The target is a carrier domain-containing protein from Paenibacillus.

Target sequence: MNQTAMEAVIIEHVKQILPQQIEIEPTTKLLETGIDSMSFIRLVVLLEEAFNIVIEDEEILLENFTSVETIRNLIQKCLDSKQ

Starting nanobody, numbered sequentially along the chain: EVQLVESGGGLVQPGRSLTLSCAASGFTVSGEPTGWYRQAPGKQRELVAAIYNSRTIYADSVKGRFTISRDNAKNSIYLQMNSLRPEDTALYYCAAEIMAEDKDYWGQGTQVTVSS

Folding the sequences together gives this model.
């Protein structure tokens, strides 16, 4: 899956947890969109299911989820580990 | 009707442990995001820990000291609090997000006071 397709899937799932309908770009700072802490755990689960990956506990940090772009980087790292 | 009932709060000395319990009814805890929030005097309510499916998340201030768990047979969630500090003093709330309703539910809270 290329970067653009991966970002589209991530955006789709971020929109599921947003409190409002908001335009999301790959660089949009997600902390500014109103995502709360409990919605964050939903996002982690949704992404693991969508990409068939396991995000390690030490990777579940706010700094890895600041934007769609940073989430894509984390997911690519997880996919590279699976081979 | 969805209900969340917390128990297990109390007064404890610093360095000691305490287990909070939350009995849920009206939904199945294994199917929804659930967790613990706390509110200290003069502060905003903050997430302490959450669990959904096999995933757990902790606030940085409690990571390594607190453990959230779930007992599906009792339809309950728990918070094991170890190495308690005075700054952990707060009213602790059990919460659930019922995704089909897009609605959050809260318990009445249980007070935890850590004081020498």
């Amino acid at each position: 899956m290329n970067q653009t397709a991966m970002e589209a899937v991530i955006i789709e799932h971020v929109k599921q947890i947003l409190p409002q309908q908001i335009e999301i770009e790959p660089t949009t700072k997600l902390l500014e969109t109103g995502i709360d802490s409990m919605s964050f755990i939903r996002l982690v689960v949704l992404l693991e299911e969508a990409f068939n990956i396991v995000i390690e506990d030490e990777e579940i940090l706010l700094e890895n989820f600041t934007s769609v772009e940073t989430i894509r980087n984390l997911i690519q790292k997880c996919l590279d580990s699976k081979q | 009707e969805v209900q969340l009932v917390e128990s297990g709060g109390g007064l404890v000395q610093p360095g000691r442990s305490l287990t909070l319990s939350c009995a849920a009814s009206g939904f199945t805890v294994s199917g929804e995001p659930t967790g613990w929030y706390r509110q200290a005097p003069g502060k905003q309510r903050e997430l302490v820990a959450a669990i959904y499916n096999s995933r757990t998340i902790y606030a940085d201030s409690v990571k390594g000291r607190f453990t959230i768990s779930r007992d599906n047979a009792k339809n309950s969630i728990y918070l094991q609090m170890n190495s308690l500090r005075p700054e952990d003093t707060a009213l602790y709330y059990c919460a659930a997000e019922i995704m089909a309703e897009d609605k959050d539910y809260w318990g009445q809270g249980t007070q935890v006071t850590v004081s020498s």

All structures and outcomes here are a model's predictions, plausible but untested by experiment.

Problem: What happens with M to L at position 99, in the binder's CDR3?

Solution: Predicted binding is essentially unchanged, so the parent sequence stays. Leucine rests against target R42 as methionine does, suggesting that either hydrophobic side chain serves here. Binder R55 loses its packing against target E48, at no evident cost.

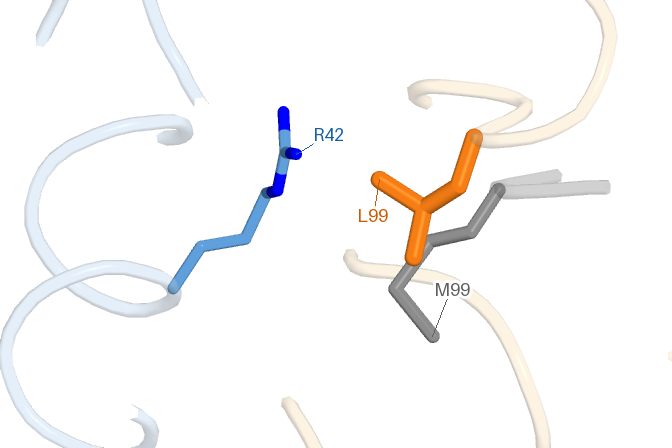
M to L at position 99, with the old side chain in gray, the new one in orange and target R42 in blue. Only one of the repeated predictions is pictured each time, with dashes for its possible hydrogen bonds; the discussion ignores those that don't recur across predictions.

Problem: How does R to L at position 55, in CDR2, compare with the parent sequence?

Solution: The mutant scores below it and is set aside. Binder R55 forms salt bridges with target E48 and D57, hydrogen-bonds to the backbone of target I55, and lies along target I41 and V45. Leucine could supply only the nonpolar part of this, a likely reason for the drop, though the model cannot place the mutant reliably.

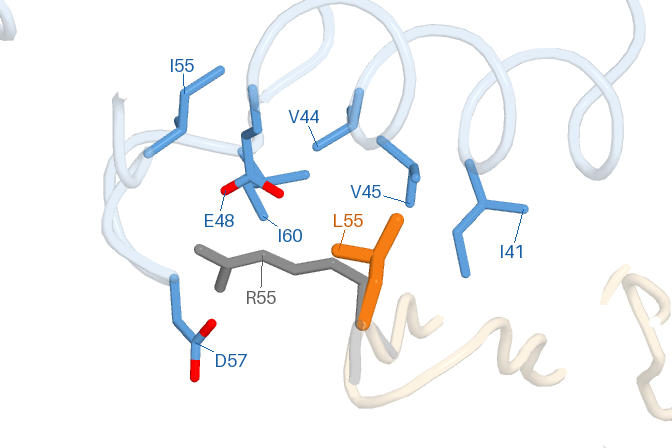
R to L at position 55, overlaid on the parent's pose, with target I41, E48 and D57.

Problem: What is the effect of R to Y at position 55?

Solution: The predicted effect is negative, and arginine stays. Tyrosine can donate a hydrogen bond but has no positive charge to pair with target E48 and D57. That explanation rests on chemistry alone, since the mutant's pose is uncertain.

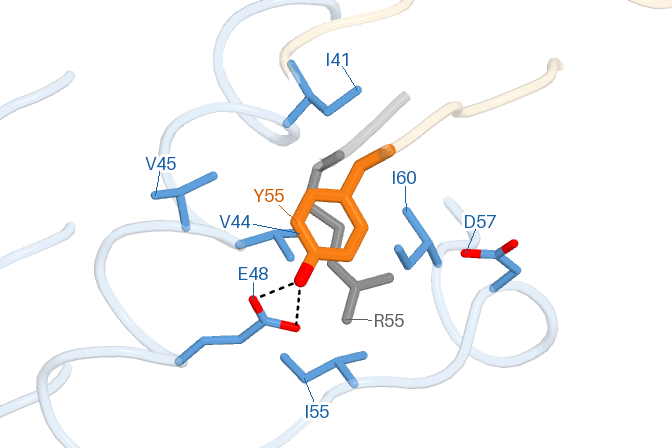
R to Y at position 55, with target E48, I55 and D57.

Problem: Does N to D at position 53, in CDR2, alter predicted binding?

Solution: It stays about level, and the edit is not kept. Asparagine only grazes target V45 and E49. Aspartate sits more firmly against V45 but brings a negative charge near E49, so gain and penalty may cancel.

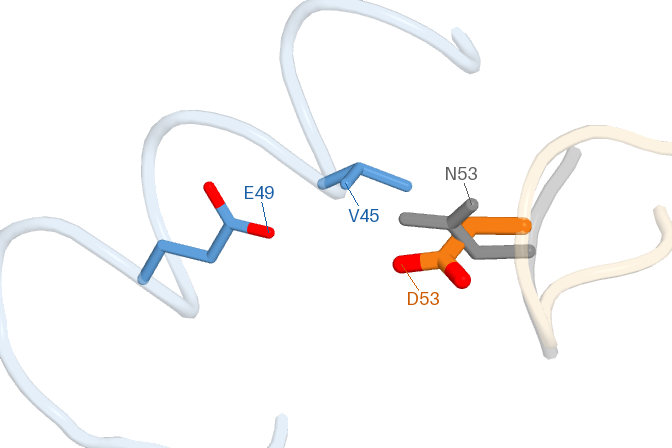
N to D at position 53, beside target V45 and E49.

Problem: What follows from G to T at position 35, in CDR1?

Solution: The modelled interaction gets weaker, so glycine remains. Binder G35 makes faint contact with target M38, and a branched side chain may crowd that spot. The mutant has no dependable pose in which to check this.

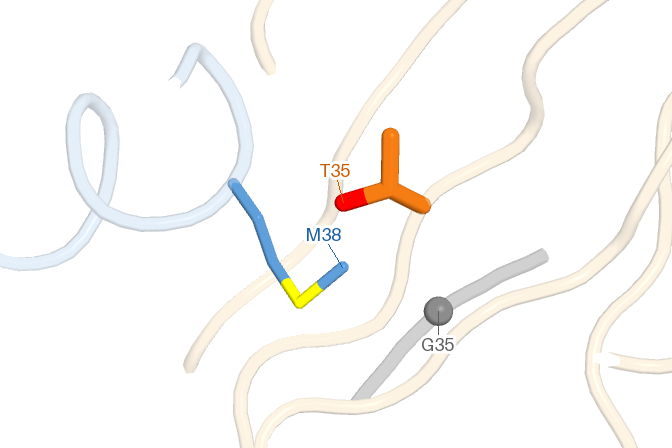
G to T at position 35, beside target M38.

Problem: Where does R to F at position 55 rank?

Solution: It scores below the parent sequence and is dropped. Its placement on the target is unresolved, but a phenyl ring cannot reproduce arginine's salt bridges or its hydrogen bond to the target backbone. Hydrophobic bulk appears to be a poor substitute.

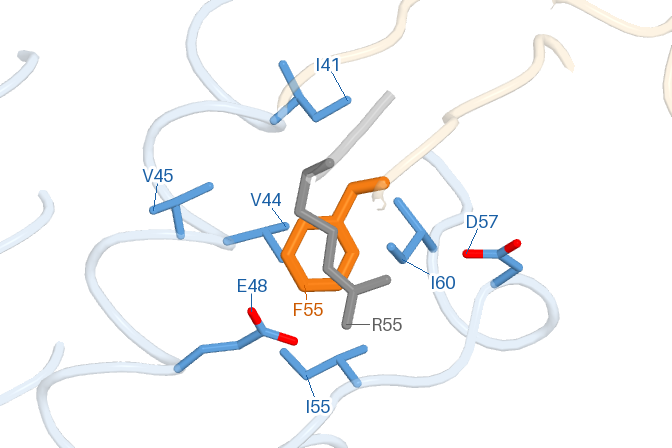
R to F at position 55, with target I41, V45, E48 and D57.

Problem: What does I to L at position 57, in CDR2, do?

Solution: Predicted binding is greatly improved, and this mutant becomes the parent sequence. Isoleucine contacts target F40, I41 and I60; leucine keeps these and also reaches L61 and L62 in the target's loop. Branching farther from the backbone probably fits this hydrophobic patch better.

Shifts elsewhere may contribute. Binder Y37 gains hydrogen bonds to target D36 and the backbone of target M38, and binder L47 comes up against M38, while binder P33 loses its contact with that methionine.

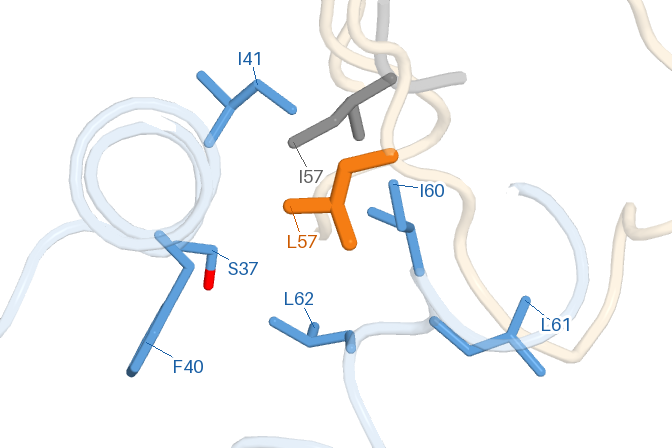
I to L at position 57, with target F40, I41, I60, L61 and L62.

Problem: With binder L57 in place, how does M to L at position 99 fare?

Solution: The predicted effect is again neutral, and methionine stays. Both side chains lean on target R42, so the exchange seems to add nothing in this background either.

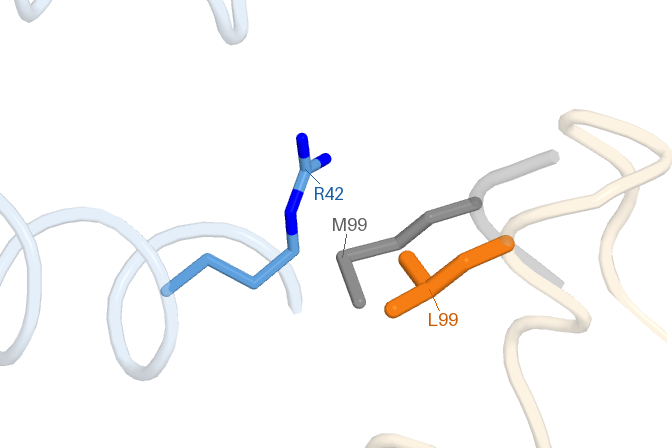
M to L at position 99, beside target R42.

Problem: What comes of N to L at position 53?

Solution: The modelled interaction gets stronger, and L53 joins L57 in the parent sequence. Where asparagine only brushes target V45, leucine settles against it. Aspartate also reaches this valine without benefit, which suggests that the contact pays when the side chain is nonpolar and brings no negative charge toward target E49.

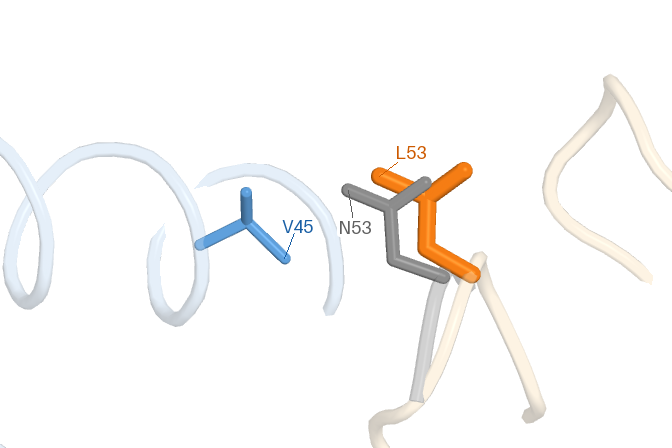
N to L at position 53, beside target V45.

Problem: How does the model respond to E to F at position 97, in CDR3?

Solution: The predicted effect is strongly negative, and glutamate is retained. Binder E97 makes a salt bridge with target R42 and a hydrogen bond to target S39. Phenylalanine still lies against R42 but forms neither bond. Those polar interactions apparently far outweigh any relief from removing a negative charge near target D36.

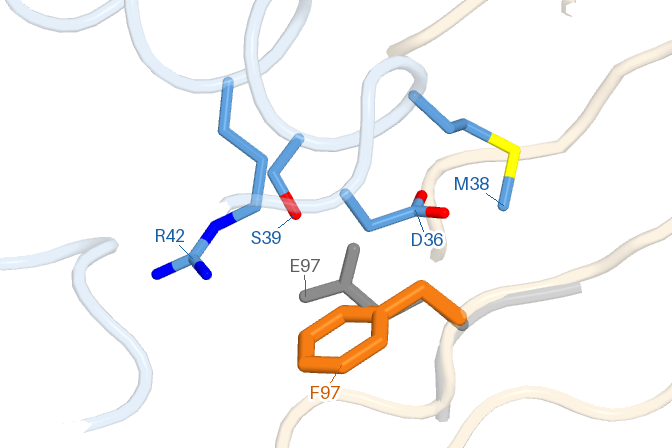
E to F at position 97, with target D36, M38, S39 and R42.

Problem: What is the result of D to M at position 104, in CDR3?

Solution: The mutant scores about level with the parent sequence and is not carried forward. Aspartate sits near the like charge of target D36, whereas methionine rests against target D36 and M38. Binder P33 regains contact with M38 and binder E97 is no longer close to D36, but binder Y37 loses its hydrogen bond to D36. These changes may offset one another.

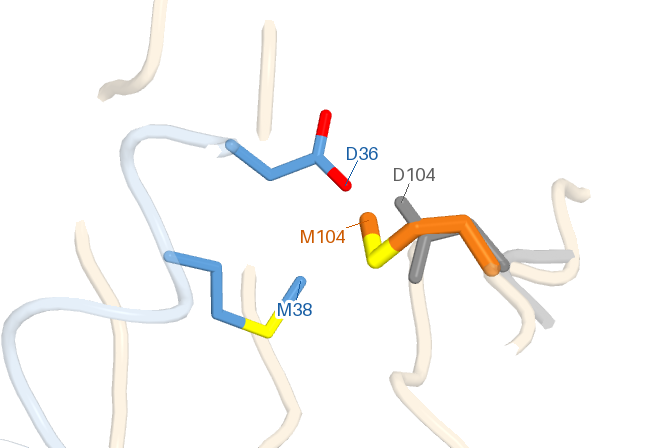
D to M at position 104, with target D36 and M38.

Problem: How does R to N at position 55 affect the design?

Solution: Predicted binding is reduced, so arginine stays. Asparagine hydrogen-bonds to target E48 and contacts target I41, V44 and I60, but the salt bridges and the bond to the backbone of target I55 are gone. A short, neutral amide seems to replace a long, charged side chain only in part.

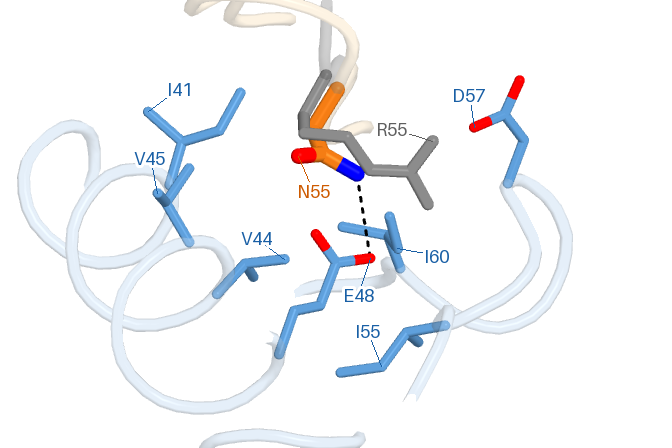
R to N at position 55, with target I41, V44, E48, D57 and I60.

Problem: What happens with A to M at position 96, in CDR3?

Solution: The modelled interaction is about as strong as before, and alanine remains. Either residue only skims target M38, so the longer side chain adds little to the interface. Binder P33 picks up contact with M38, without apparent benefit.

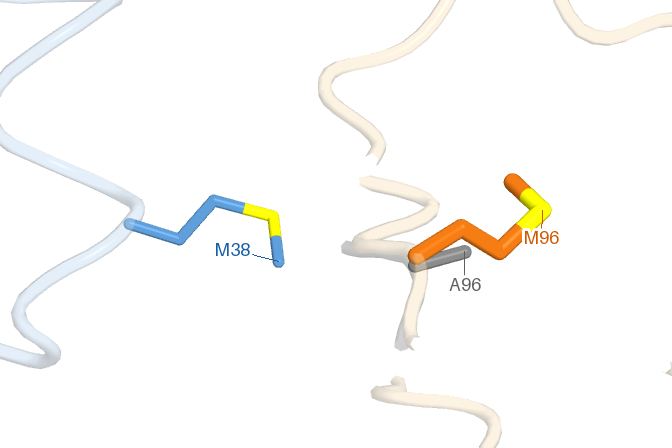
A to M at position 96, beside target M38.

Problem: Where does T to K at position 56, in CDR2, rank?

Solution: It scores above the parent sequence, and K56 is carried forward with L53 and L57. The contacts do not explain the gain: threonine and lysine both make only marginal contact with target I41 and I60, and binder K63 loses a hydrogen bond to the backbone of target D57.

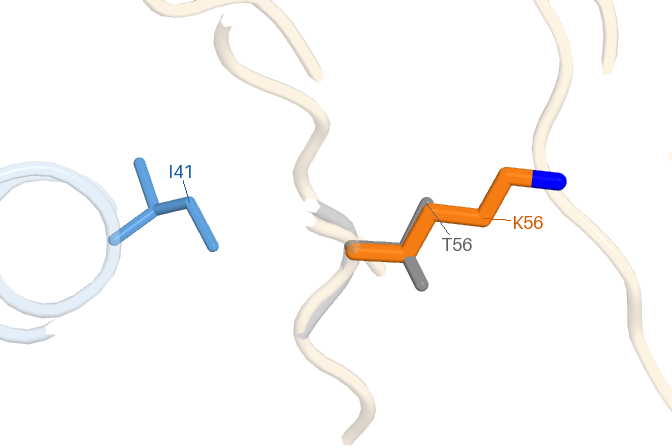
T to K at position 56, beside target I41.

Problem: What does T to V at position 34, in CDR1, do?

Solution: Predicted binding shows no clear change, and threonine stays. These similarly shaped residues both lie just within reach of target M38. Binder A50 gains a contact with that methionine, which appears to matter little.

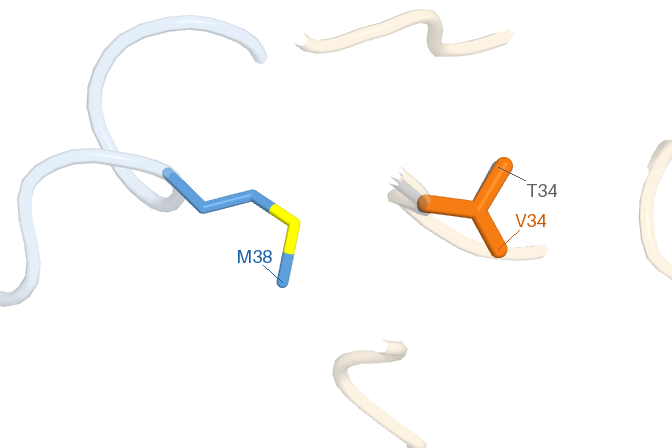
T to V at position 34, beside target M38.

Problem: What is the effect of L to A at position 57?

Solution: The modelled interaction gets much weaker, and leucine is kept. Binder L57 spans target F40, I41, I60, L61 and L62, a patch that a methyl group is presumably too small to cover. The mutant cannot be positioned with confidence, but the order of leucine, isoleucine and alanine suggests that both size and shape count.

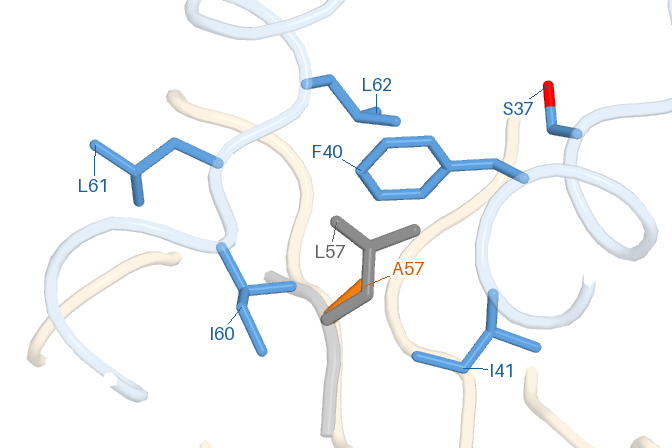
L to A at position 57, with target F40, I41, I60, L61 and L62.

Problem: How does R to G at position 55 fare?

Solution: It scores far below the parent sequence and is discarded. Glycine has no side chain to pair with target E48 and D57, bond to the backbone of target I55 or cover target I41, and it may also loosen CDR2. With no trustworthy pose, these remain inferences.

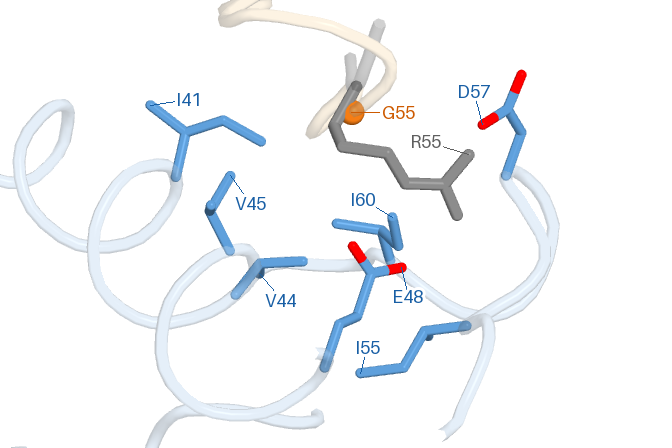
R to G at position 55, with target I41, E48, I55 and D57.

Problem: What follows from G to D at position 35?

Solution: Predicted binding is sharply reduced, and glycine stays. The model settles on no reliable arrangement, but aspartate would add both bulk and charge beside the nonpolar target M38. Together with the threonine result, this suggests that there is little room for a side chain here.

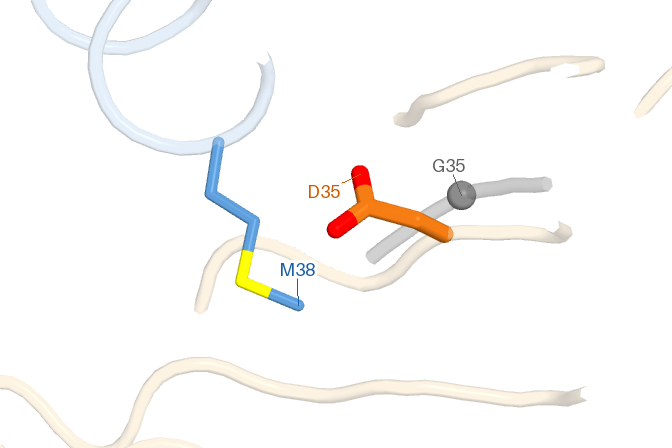
G to D at position 35, beside target M38.

The best design overall combines N to L at position 53, T to K at position 56 and I to L at position 57. It scores far above the starting nanobody, and its interface is predicted with confidence.

Final sequence: EVQLVESGGGLVQPGRSLTLSCAASGFTVSGEPTGWYRQAPGKQRELVAAIYLSRKLYADSVKGRFTISRDNAKNSIYLQMNSLRPEDTALYYCAAEIMAEDKDYWGQGTQVTVSS

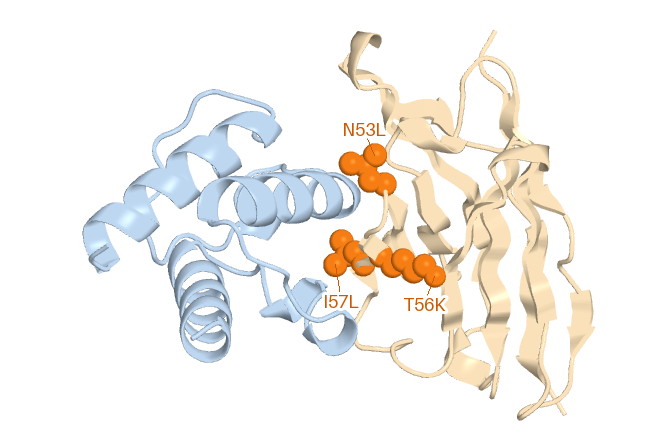
The whole final complex, with the target in pale blue, the binder in pale orange and the side chains that differ from the start as orange spheres.

Against this target, the predictions favor a CDR2 that combines hydrophobic fit with charge pairing. Leucine is the preferred residue of those tried at binder position 57, where it meets target F40, I41 and I60 to L62, and at position 53, where it covers target V45. Position 55 calls for arginine, which bridges to target E48 and D57. Lysine is favored at position 56, for reasons the contacts leave open.

Outside CDR2, the predictions favor glutamate at binder position 97, facing target R42 and S39, and glycine at position 35, beside target M38. Other parts of the modelled interface are untested by edits, including binder Y37 and L47 around target M38, binder P33 and Y52 against target I41 and R42, and backbone hydrogen bonds from binder Y58 to target I60 and L62.

The edits tried at binder positions 34, 96, 99 and 104 make little predicted difference. The changes to avoid, on these predictions, are an uncharged residue at 55, a very small one at 57, an aromatic ring in place of the acid at 97, and added bulk or negative charge at 35.